Editing a minibinder against a bacterial FMN-dependent NADH:quinone oxidoreductase

Target sequence: MRILLINASPRQRLASSYLIAEQLINEVFCASSIIDELDVTSLPPIDIDYAMALCSQGLVTDESKGSLALSNSLISSLTLADIVIVTSPIHNFSLPSGLKCWIDHVVRVGRTFEVSKERKIGTLKSKPVYIIASAGGYFKGDQAYQPDFFTPYLREIFSVIGLNDVYVFILEGSARKADALAKKMDYITEEIRSHLKKHYSSILL

Starting binder, 76 residues: SRERRRLLRALLRYLRRNRRRYPKWLDIVEKIAEEDDEDDEEKDDVVYIILYFLKKRGNKEIQEIYRRYKRWRRRR

Structure prediction before any mutation:
């Protein structure tokens, strides 16, 4: 079984969302699982070669050039995964730049979706997507009163590429004390464990 | 502090004996111990969280490390 772990936190492996993901990997998935960990915080943006390939509708086919080669590699990693776990902060009510960059690389006509009858039809095999997001902790304004553009955007964009089983868990709030933070993280871990056992037991060994 | 360094060393010994099970947490704690920035409360919180998860399934050794680390943090 292959698990794609997308880490979009600038804090990398110190991020609370990442620690939750590692807890899940340690306790829920069998030891023979392959963990494909991707740090998206330093992905190069799409470039002119990518843009020109899209405009040509595939007539220019040297996909070894520029960001198309990276895009192909990232799409291959996503295609091979049986489970996707995304760990990310919420920045400015929405995605951090690295996660958006990864999305730009993997949402591609002719590869992860097709256009039919003026609609985008996803082509990826169905698989669960678990998104563990952290809000607050860095900014005092990250409260329940903030609008959430993160969750609906991610549900929509994953749906475009055929991934409709998207589950979002938000670690909210200022973790003023590590003990309280650890308890919240443990609760989220148990929620995800329970969900996986109930809905995806055939993936668990 | 001397107690912090002792506790990190004890945690590292535990994680190294269990590296097959916790390779990523070992990597995290090794980096934190090498950087040894006592003014970084965030890194101390990360260590606490790792200990909180480990003590749930660990033996008496890791449970004692957790209790001592928790006491150290309260006095801080």
């Amino acid at each position: 079984m292959r698990i794609l772990l997308i880490n979009a936190s600038p804090r990398q492996r110190l991020a609370s969302s990442y620690l939750i993901a590692e807890q899940l990997i340690n306790e829920v998935f069998c030891a023979s699982s392959i963990i494909d960990e991707l740090d998206v915080t330093s992905l190069p943006p799409i470039d002119i070669d990518y843009a020109m390939a899209l405009c040509s509708q595939g007539l220019v086919t040297d996909e070894s050039k520029g960001s198309l080669a990276l895009s192909n590699s990232l799409i291959s990693s996503l295609t091979l995964a049986d489970i996707v776990i995304v760990t990310s902060p919420i920045h400015n009510f929405s995605l951090p730049s690295g996660l958006k960059c990864w999305i730009d690389h993997v949402v591609r006509v002719g590869r992860t979706f097709e256009v039919s009858k003026e609609r985008k039809i996803g082509t990826l095999k169905s698989k669960p997507v678990y998104i563990i997001a952290s809000a607050g902790g860095y900014f005092k304004g990250d409260q329940a009163y903030q609008p959430d553009f993160f969750t609906p955007y991610l549900r929509e964009i994953f749906s475009v590429i055929g991934l409709n089983d998207v589950y979002v868990f938000i670690l909210e709030g200022s973790a003023r004390k590590a003990d309280a933070l650890a308890k919240k993280m443990d609760y989220i871990t148990e929620e995800i464990r329970s969900h996986l056992k109930k809905h995806y037991s055939s993936i668990l060994l | 502090s001397r107690e912090r360094r002792r506790l990190l060393r004890a945690l590292l010994r535990y994680l190294r004996r269990n590296r097959r099970r916790y390779p990523k947490w070992l990597d995290i704690v090794e980096k934190i111990a090498e950087e040894d920035d006592e003014d970084d409360e965030e890194k101390d919180d990360v260590v606490y969280i790792i200990l909180y998860f480990l003590k749930k399934r660990g033996n008496k050794e890791i449970q004692e490390i957790y209790r001592r680390y928790k006491r150290w943090r309260r006095r801080r």

The site combined a target loop (R11, R13, L14), a helix running through L19, E22, Q23, N26 and E27, a strand carrying E37, and another helix spanning A178 to D186. The binder met it mainly with its second and third helices. All structures and outcomes here were computed, not measured. Each trial edited the parent sequence, meaning the best binder up to that point.

Trial 1 was W25D+Y48N. Binder W25 had rested on target E22 and Q23, while Y48 lay against target A178 and hydrogen-bonded to D179. The pair probably left the binder holding the target less tightly. The binder shifted, D25 only grazed target Q23, and N48 met target L181 instead. Trading a broad ring for a small acid near target E22 may have hurt, though the edits were not separated.

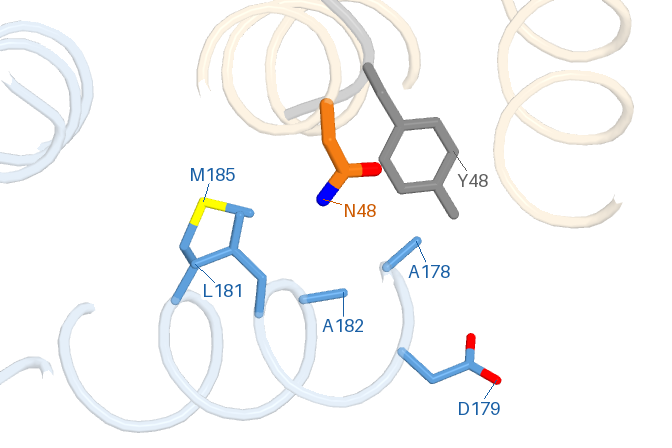
Y48N near target A178, D179 and L181, with the old side chain gray, the new one orange and target residues blue. The close-ups each come from a single predicted structure, whose polar contacts are dashed; only those that persist from model to model count as bonds in the text.

Trial 2 was F53M+R57L. Binder F53 had touched target Q23, M185 and D186, and R57 formed a salt bridge with target E27 while sitting near the like-charged R193. The edits were predicted to be neutral for binding, so the parent sequence stayed. M53 kept target Q23 and M185, while L57 made no lasting contact. Methionine seemed an adequate hydrophobic substitute, and the lost bridge may have been offset by relief of repulsion.

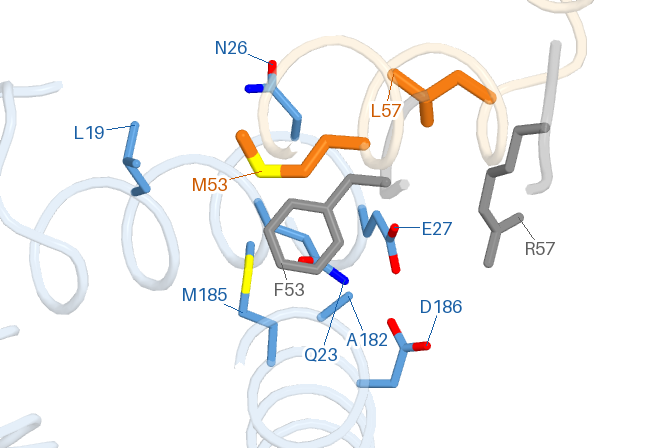
F53M+R57L beside target Q23, E27, M185 and D186.

Trial 3 was K24H+K43I. Binder K24 had touched target E22 and bridged to E37, close to the positive R13, while K43 only brushed target L14. Predicted binding was worse than that of the parent sequence. H24 kept target E22 alone, I43 had no steady partner, and binder W25 and V46 lost target Q23 and L14, respectively. This thinner packing may have mattered as much as the lost bridge.

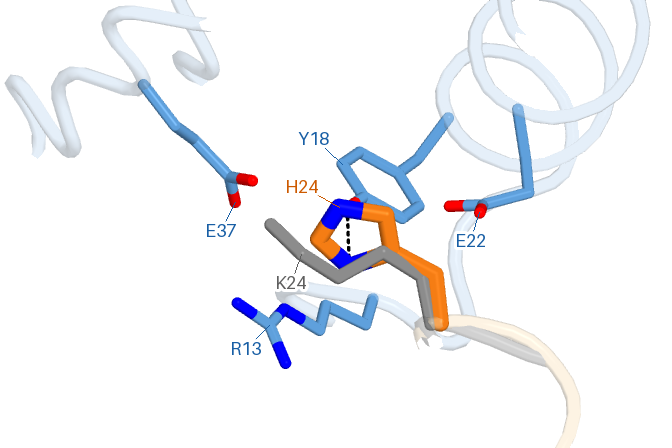
K24H among target R13, Y18, E22 and E37.

Trial 4 was V46S+Y48Q. Binder V46 had sat against target L14 and L19, and Y48 against target A178 and D179. Engagement with the target likely intensified, and this variant became the parent sequence. In a shifted pose, S46 hydrogen-bonded to the backbone of target L14, Q48 met target L181, and binder D40 gained a bridge to target R11. A better seat against the loop could explain the gain, which neither edit could claim alone.

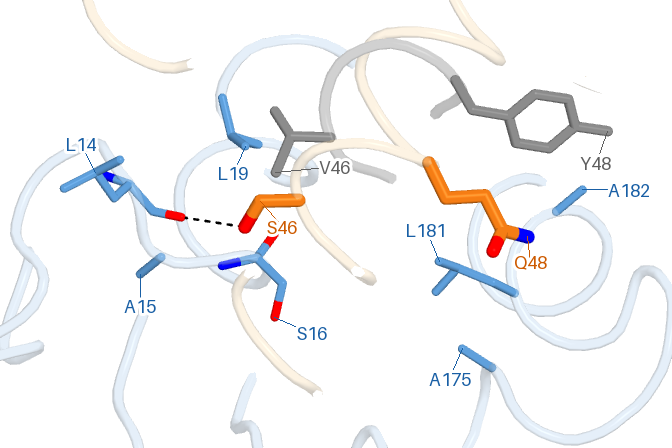
V46S+Y48Q near target L14, L19 and L181.

Trial 5 was K31R+K56W. Binder K31 had skimmed target L14, and K56 was now bridged to target E27. The predicted result was a large loss of binding. The variant could not be placed reliably, so there were no contacts to read. A bulky, uncharged tryptophan plausibly suited the acidic surface around target E27 and D186 poorly.

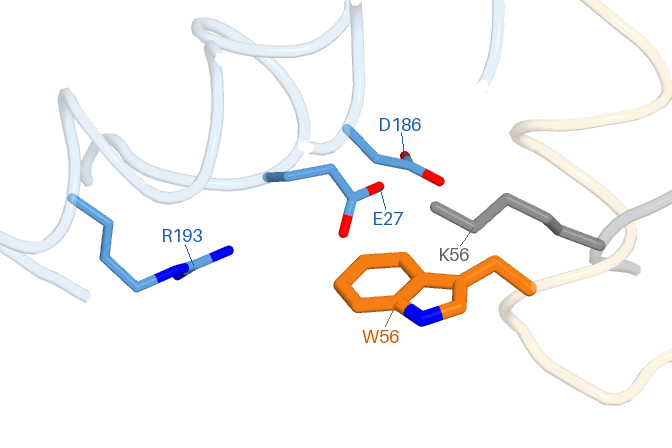
K56W near target E27, D186 and R193.

Trial 6 was I49A+F53N. Binder I49 had nestled among target S16, L19, I20, L181 and M185, with F53 against target Q23 and M185. This variant was expected to bind far more loosely. The binder moved, A49 reached only target L181 and A182, and N53 hydrogen-bonded to target Q23. Together the edits probably emptied the hydrophobic center of the interface, and a polar bond was poor compensation.

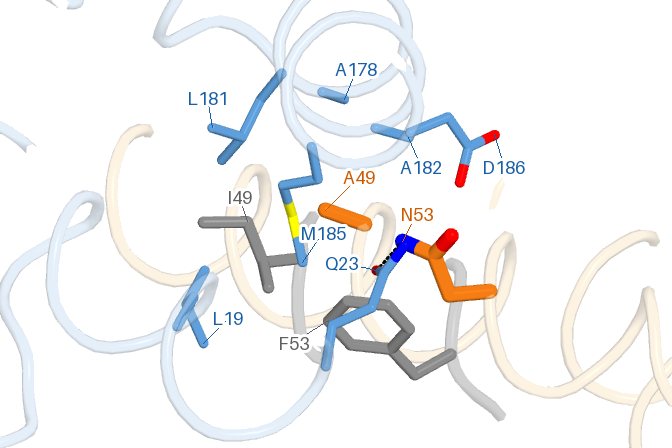
I49A+F53N facing target L19, Q23, L181, A182 and M185.

Trial 7 was E42L+K43E+K70F. Binder E42 had bridged to target R11 and hydrogen-bonded to S16, K43 was marginally near target R11, and K70 bridged to target D179. These edits probably weakened binding. L42 still touched target R11, E43 remained peripheral, and F70 leaned on target A178. Replacing charge pairs with nonpolar contacts may have been costly, but the cost could not be assigned to a particular position.

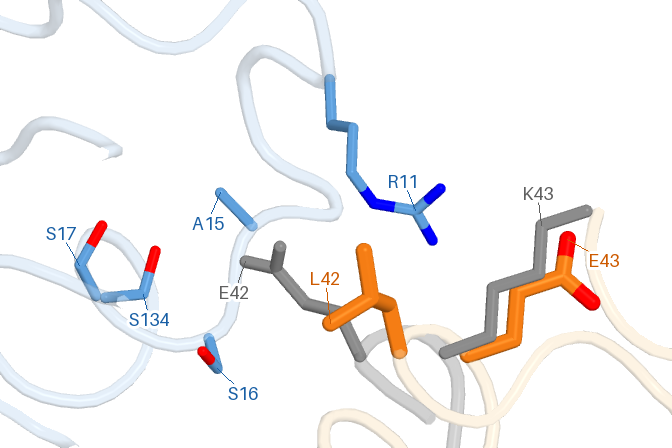
E42L+K43E beside target R11, A15 and S16.

Trial 8 was K24S+E42K+I50V. Binder K24 had bridged to target E22, E42 held target R11 and S16, and I50 touched target L19. The set was predicted to be neutral and was not kept. In a new pose, S24 hydrogen-bonded to target Y18 and E22, K42 lay along target R11, and V50 nearly lost target L19. Binder D27 also regained a bridge to target R13, so gains perhaps balanced losses. An acid at position 42 was apparently dispensable in this combination.

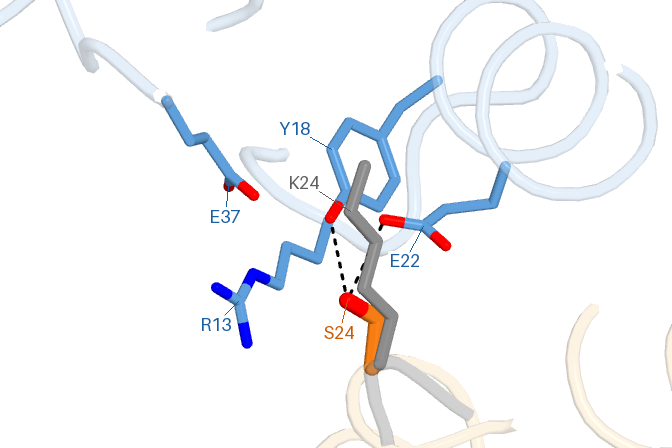
K24S near target R13, Y18 and E22, with the old binder laid onto the new pose.

Trial 9 was K24R+K43H+S46V, the last edit restoring the original valine. Binder K24 had paired with target E22, K43 grazed target R11, and S46 bonded to the backbone of target L14. Predicted binding was better than that of the parent sequence, and all three edits were carried forward. The pose shifted, with R24 touching target E22 and I35 and bridging to E37. V46 again covered target L14 and L19, while H43 only brushed target L14. Arginine's reach and the restored hydrophobic contact could both have helped.

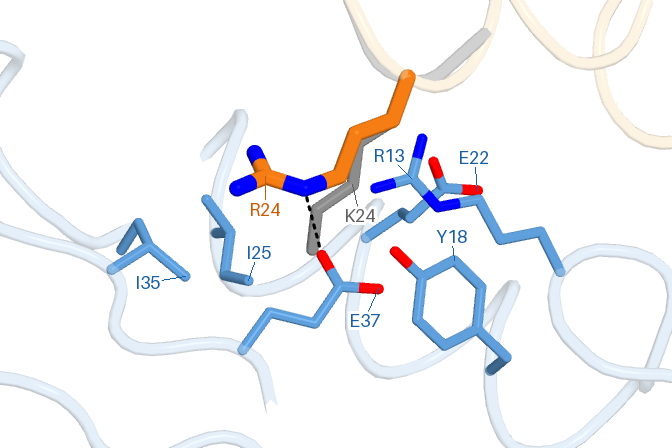
K24R among target E22, I35 and E37, with the old binder laid onto the new pose.

Trial 10 was R21S+Y22S+I32M. Binder R21 had been just within reach of target N26, Y22 rested on that same residue, and I32 touched target L14. Engagement with the target likely faded. Both serines had only slight contact with target N26, as did M32 with target L14. The loss of packing at the edges of the site was a plausible cause.

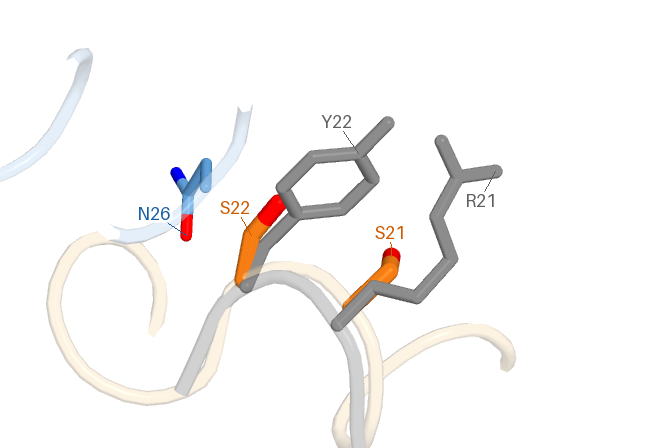
R21S+Y22S beside target N26.

Trial 11 was F53Q+R57N. Binder F53 had covered target Q23, A182 and M185, while R57 by now only skimmed target N26 and E27. The modelled result was a large loss of binding. Q53 hydrogen-bonded to target Q23, D186 and the backbone of A182, but lost M185, and N57 had no stable contact. Since methionine at 53 and leucine at 57 had been tolerated together, losing hydrophobic character at 53 was the likelier cause.

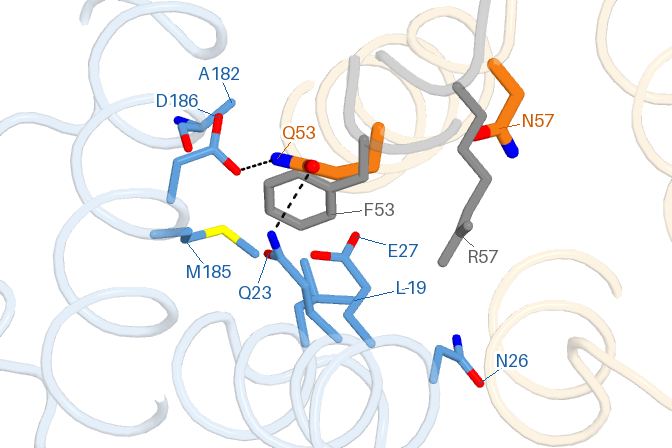
F53Q+R57N near target Q23, A182, M185 and D186.

Trial 12 was D27S+K56R. Binder D27 had bridged to target R13, and K56 to target D186. This variant was predicted to bind more loosely. S27 hardly reached target R13, while R56 bridged to both target E27 and D186. The added pairing apparently did not make up for losing the acid opposite target R13, although arginine may have carried its own cost.

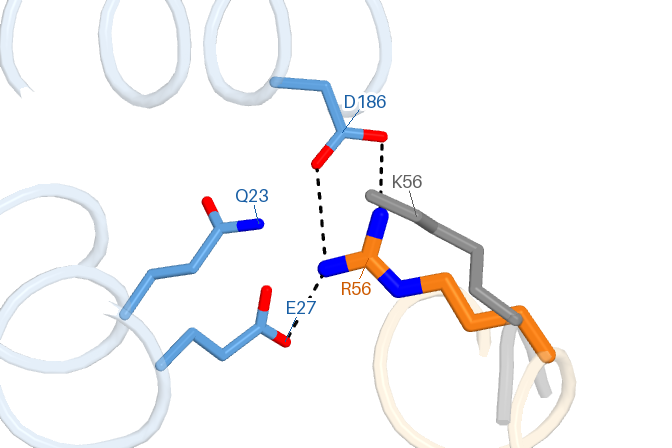
K56R near target Q23, E27 and D186.

Trial 13 was R21P+R24K. Binder R21 had grazed target N26, and R24 touched target E22 and I35 and bridged to E37. The edits probably left the binder holding the target much less tightly. P21 still grazed target N26, and K24 touched target R13 and E22 but lost I35 and E37. Lysine had served at 24 in earlier parent sequences, so proline may have added to the damage by distorting the end of the first helix.

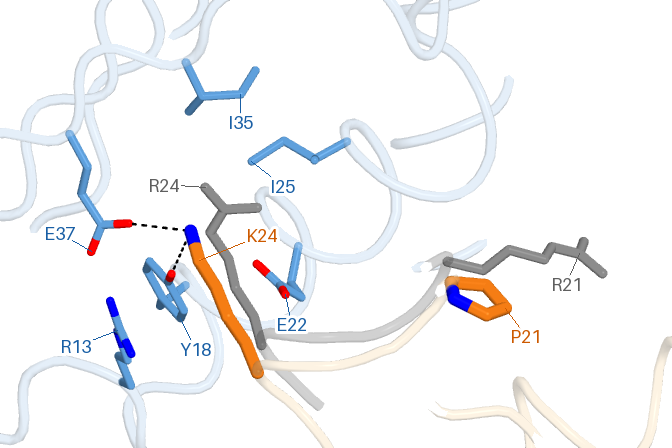
R21P+R24K, with target R13, E22, I35 and E37 drawn.

Trial 14 was D45H+F53Y. Binder D45 had lain against target A178, and F53 against target Q23, A182 and M185. The pair was predicted to be severely detrimental, and no dependable bound arrangement emerged. Tyrosine's hydroxyl might have fitted badly in a snug hydrophobic spot, or histidine might have crowded target A178.

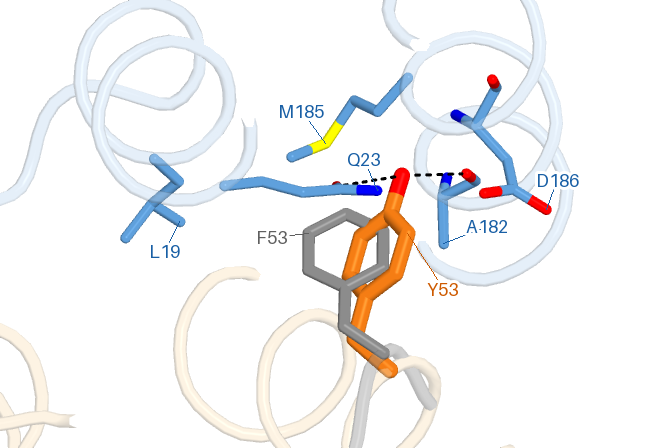
F53Y beside target L19, Q23, A182 and M185.

Trial 15 was L11F+D44N. Neither binder L11 nor D44 had a persistent contact with the target. Predicted binding was better than that of the parent sequence, and both edits were kept. The new residues made no steady contact either. Elsewhere, binder F53 gained target L19, Y52 gained target D179, and R24 gained target R13 while losing its E37 bridge. The contacts did not clearly explain the result, though an indirect effect on helix positioning was possible.

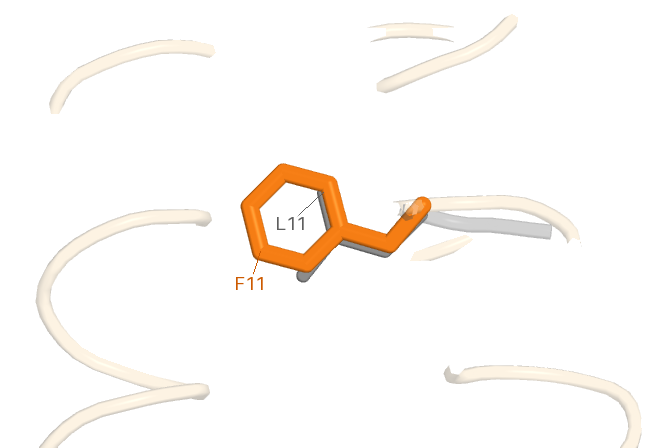
L11F, with no target residue close enough to be drawn.

Trial 16 was R24Q+Q48A+F53A. Binder R24 had touched target R13 and I35 and bridged to E22, Q48 hydrogen-bonded to target D179, and F53 spanned target L19, Q23, A182, M185 and D186. Engagement likely fell sharply, and the variant had no trustworthy placement. Removing a charge pair, a hydrogen bond and the central ring together probably left too little to anchor it.

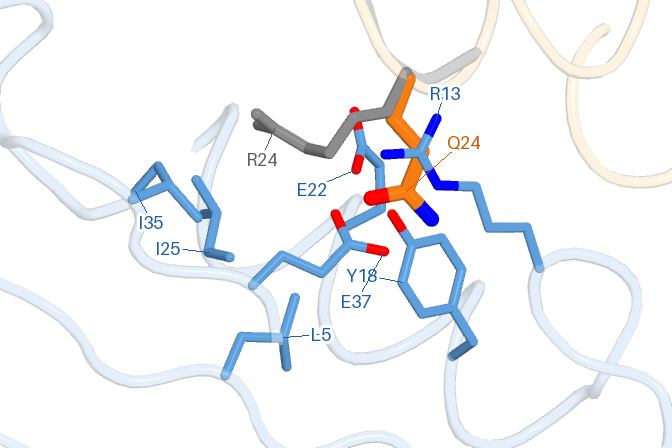
R24Q near target R13, E22 and I35, with the variant laid onto the earlier design's pose.

The best design overall came from trial 15 and carried L11F+K24R+K43H+D44N+Y48Q relative to the start. Its predicted binding was far better than the starting binder's, and its interface was modelled with confidence.

Final binder: SRERRRLLRAFLRYLRRNRRRYPRWLDIVEKIAEEDDEDDEEHNDVVQIILYFLKKRGNKEIQEIYRRYKRWRRRR

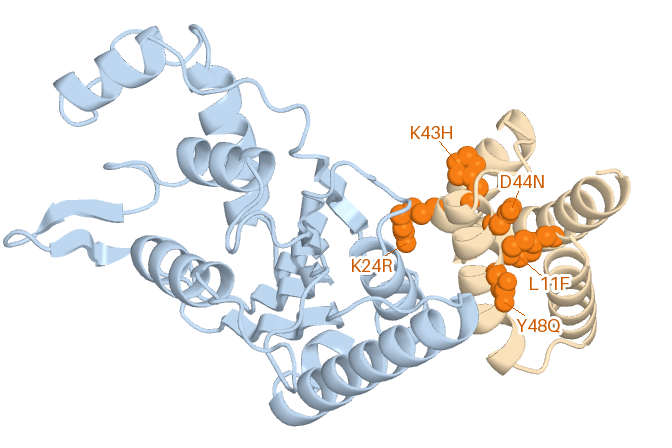
The final complex, target pale blue and binder pale orange, with side chains that differ from the start as orange spheres.

The predictions favored a hydrophobic center on the binder's third helix, with V46, I49, I50 and F53 covering target L14, L19, L181, A182 and M185. Position 53 seemed to need a sizeable nonpolar side chain, either phenylalanine or methionine. Position 46 was more flexible, since serine and valine each appeared in an improved variant.

Around that center, the favored design matched the target's charges. Binder D27 and E42 faced target R13 and R11, while R24, K56, R57 and K70 faced target E22, D186, E27 and D179, respectively. Of these, E42 and R57 looked replaceable. Binder Q48 and Y66 added hydrogen bonds to target D179, and the rings of Y22, W25 and Y52 covered target N26, E22 and A182.

The predictions argued most strongly against variants with a polar or tiny residue at binder position 53, alanine at 49, tryptophan at 56 or proline at 21. Each came with other edits, so the individual blame remained an inference. New hydrogen bonds did not rescue the variants that gave up the hydrophobic center.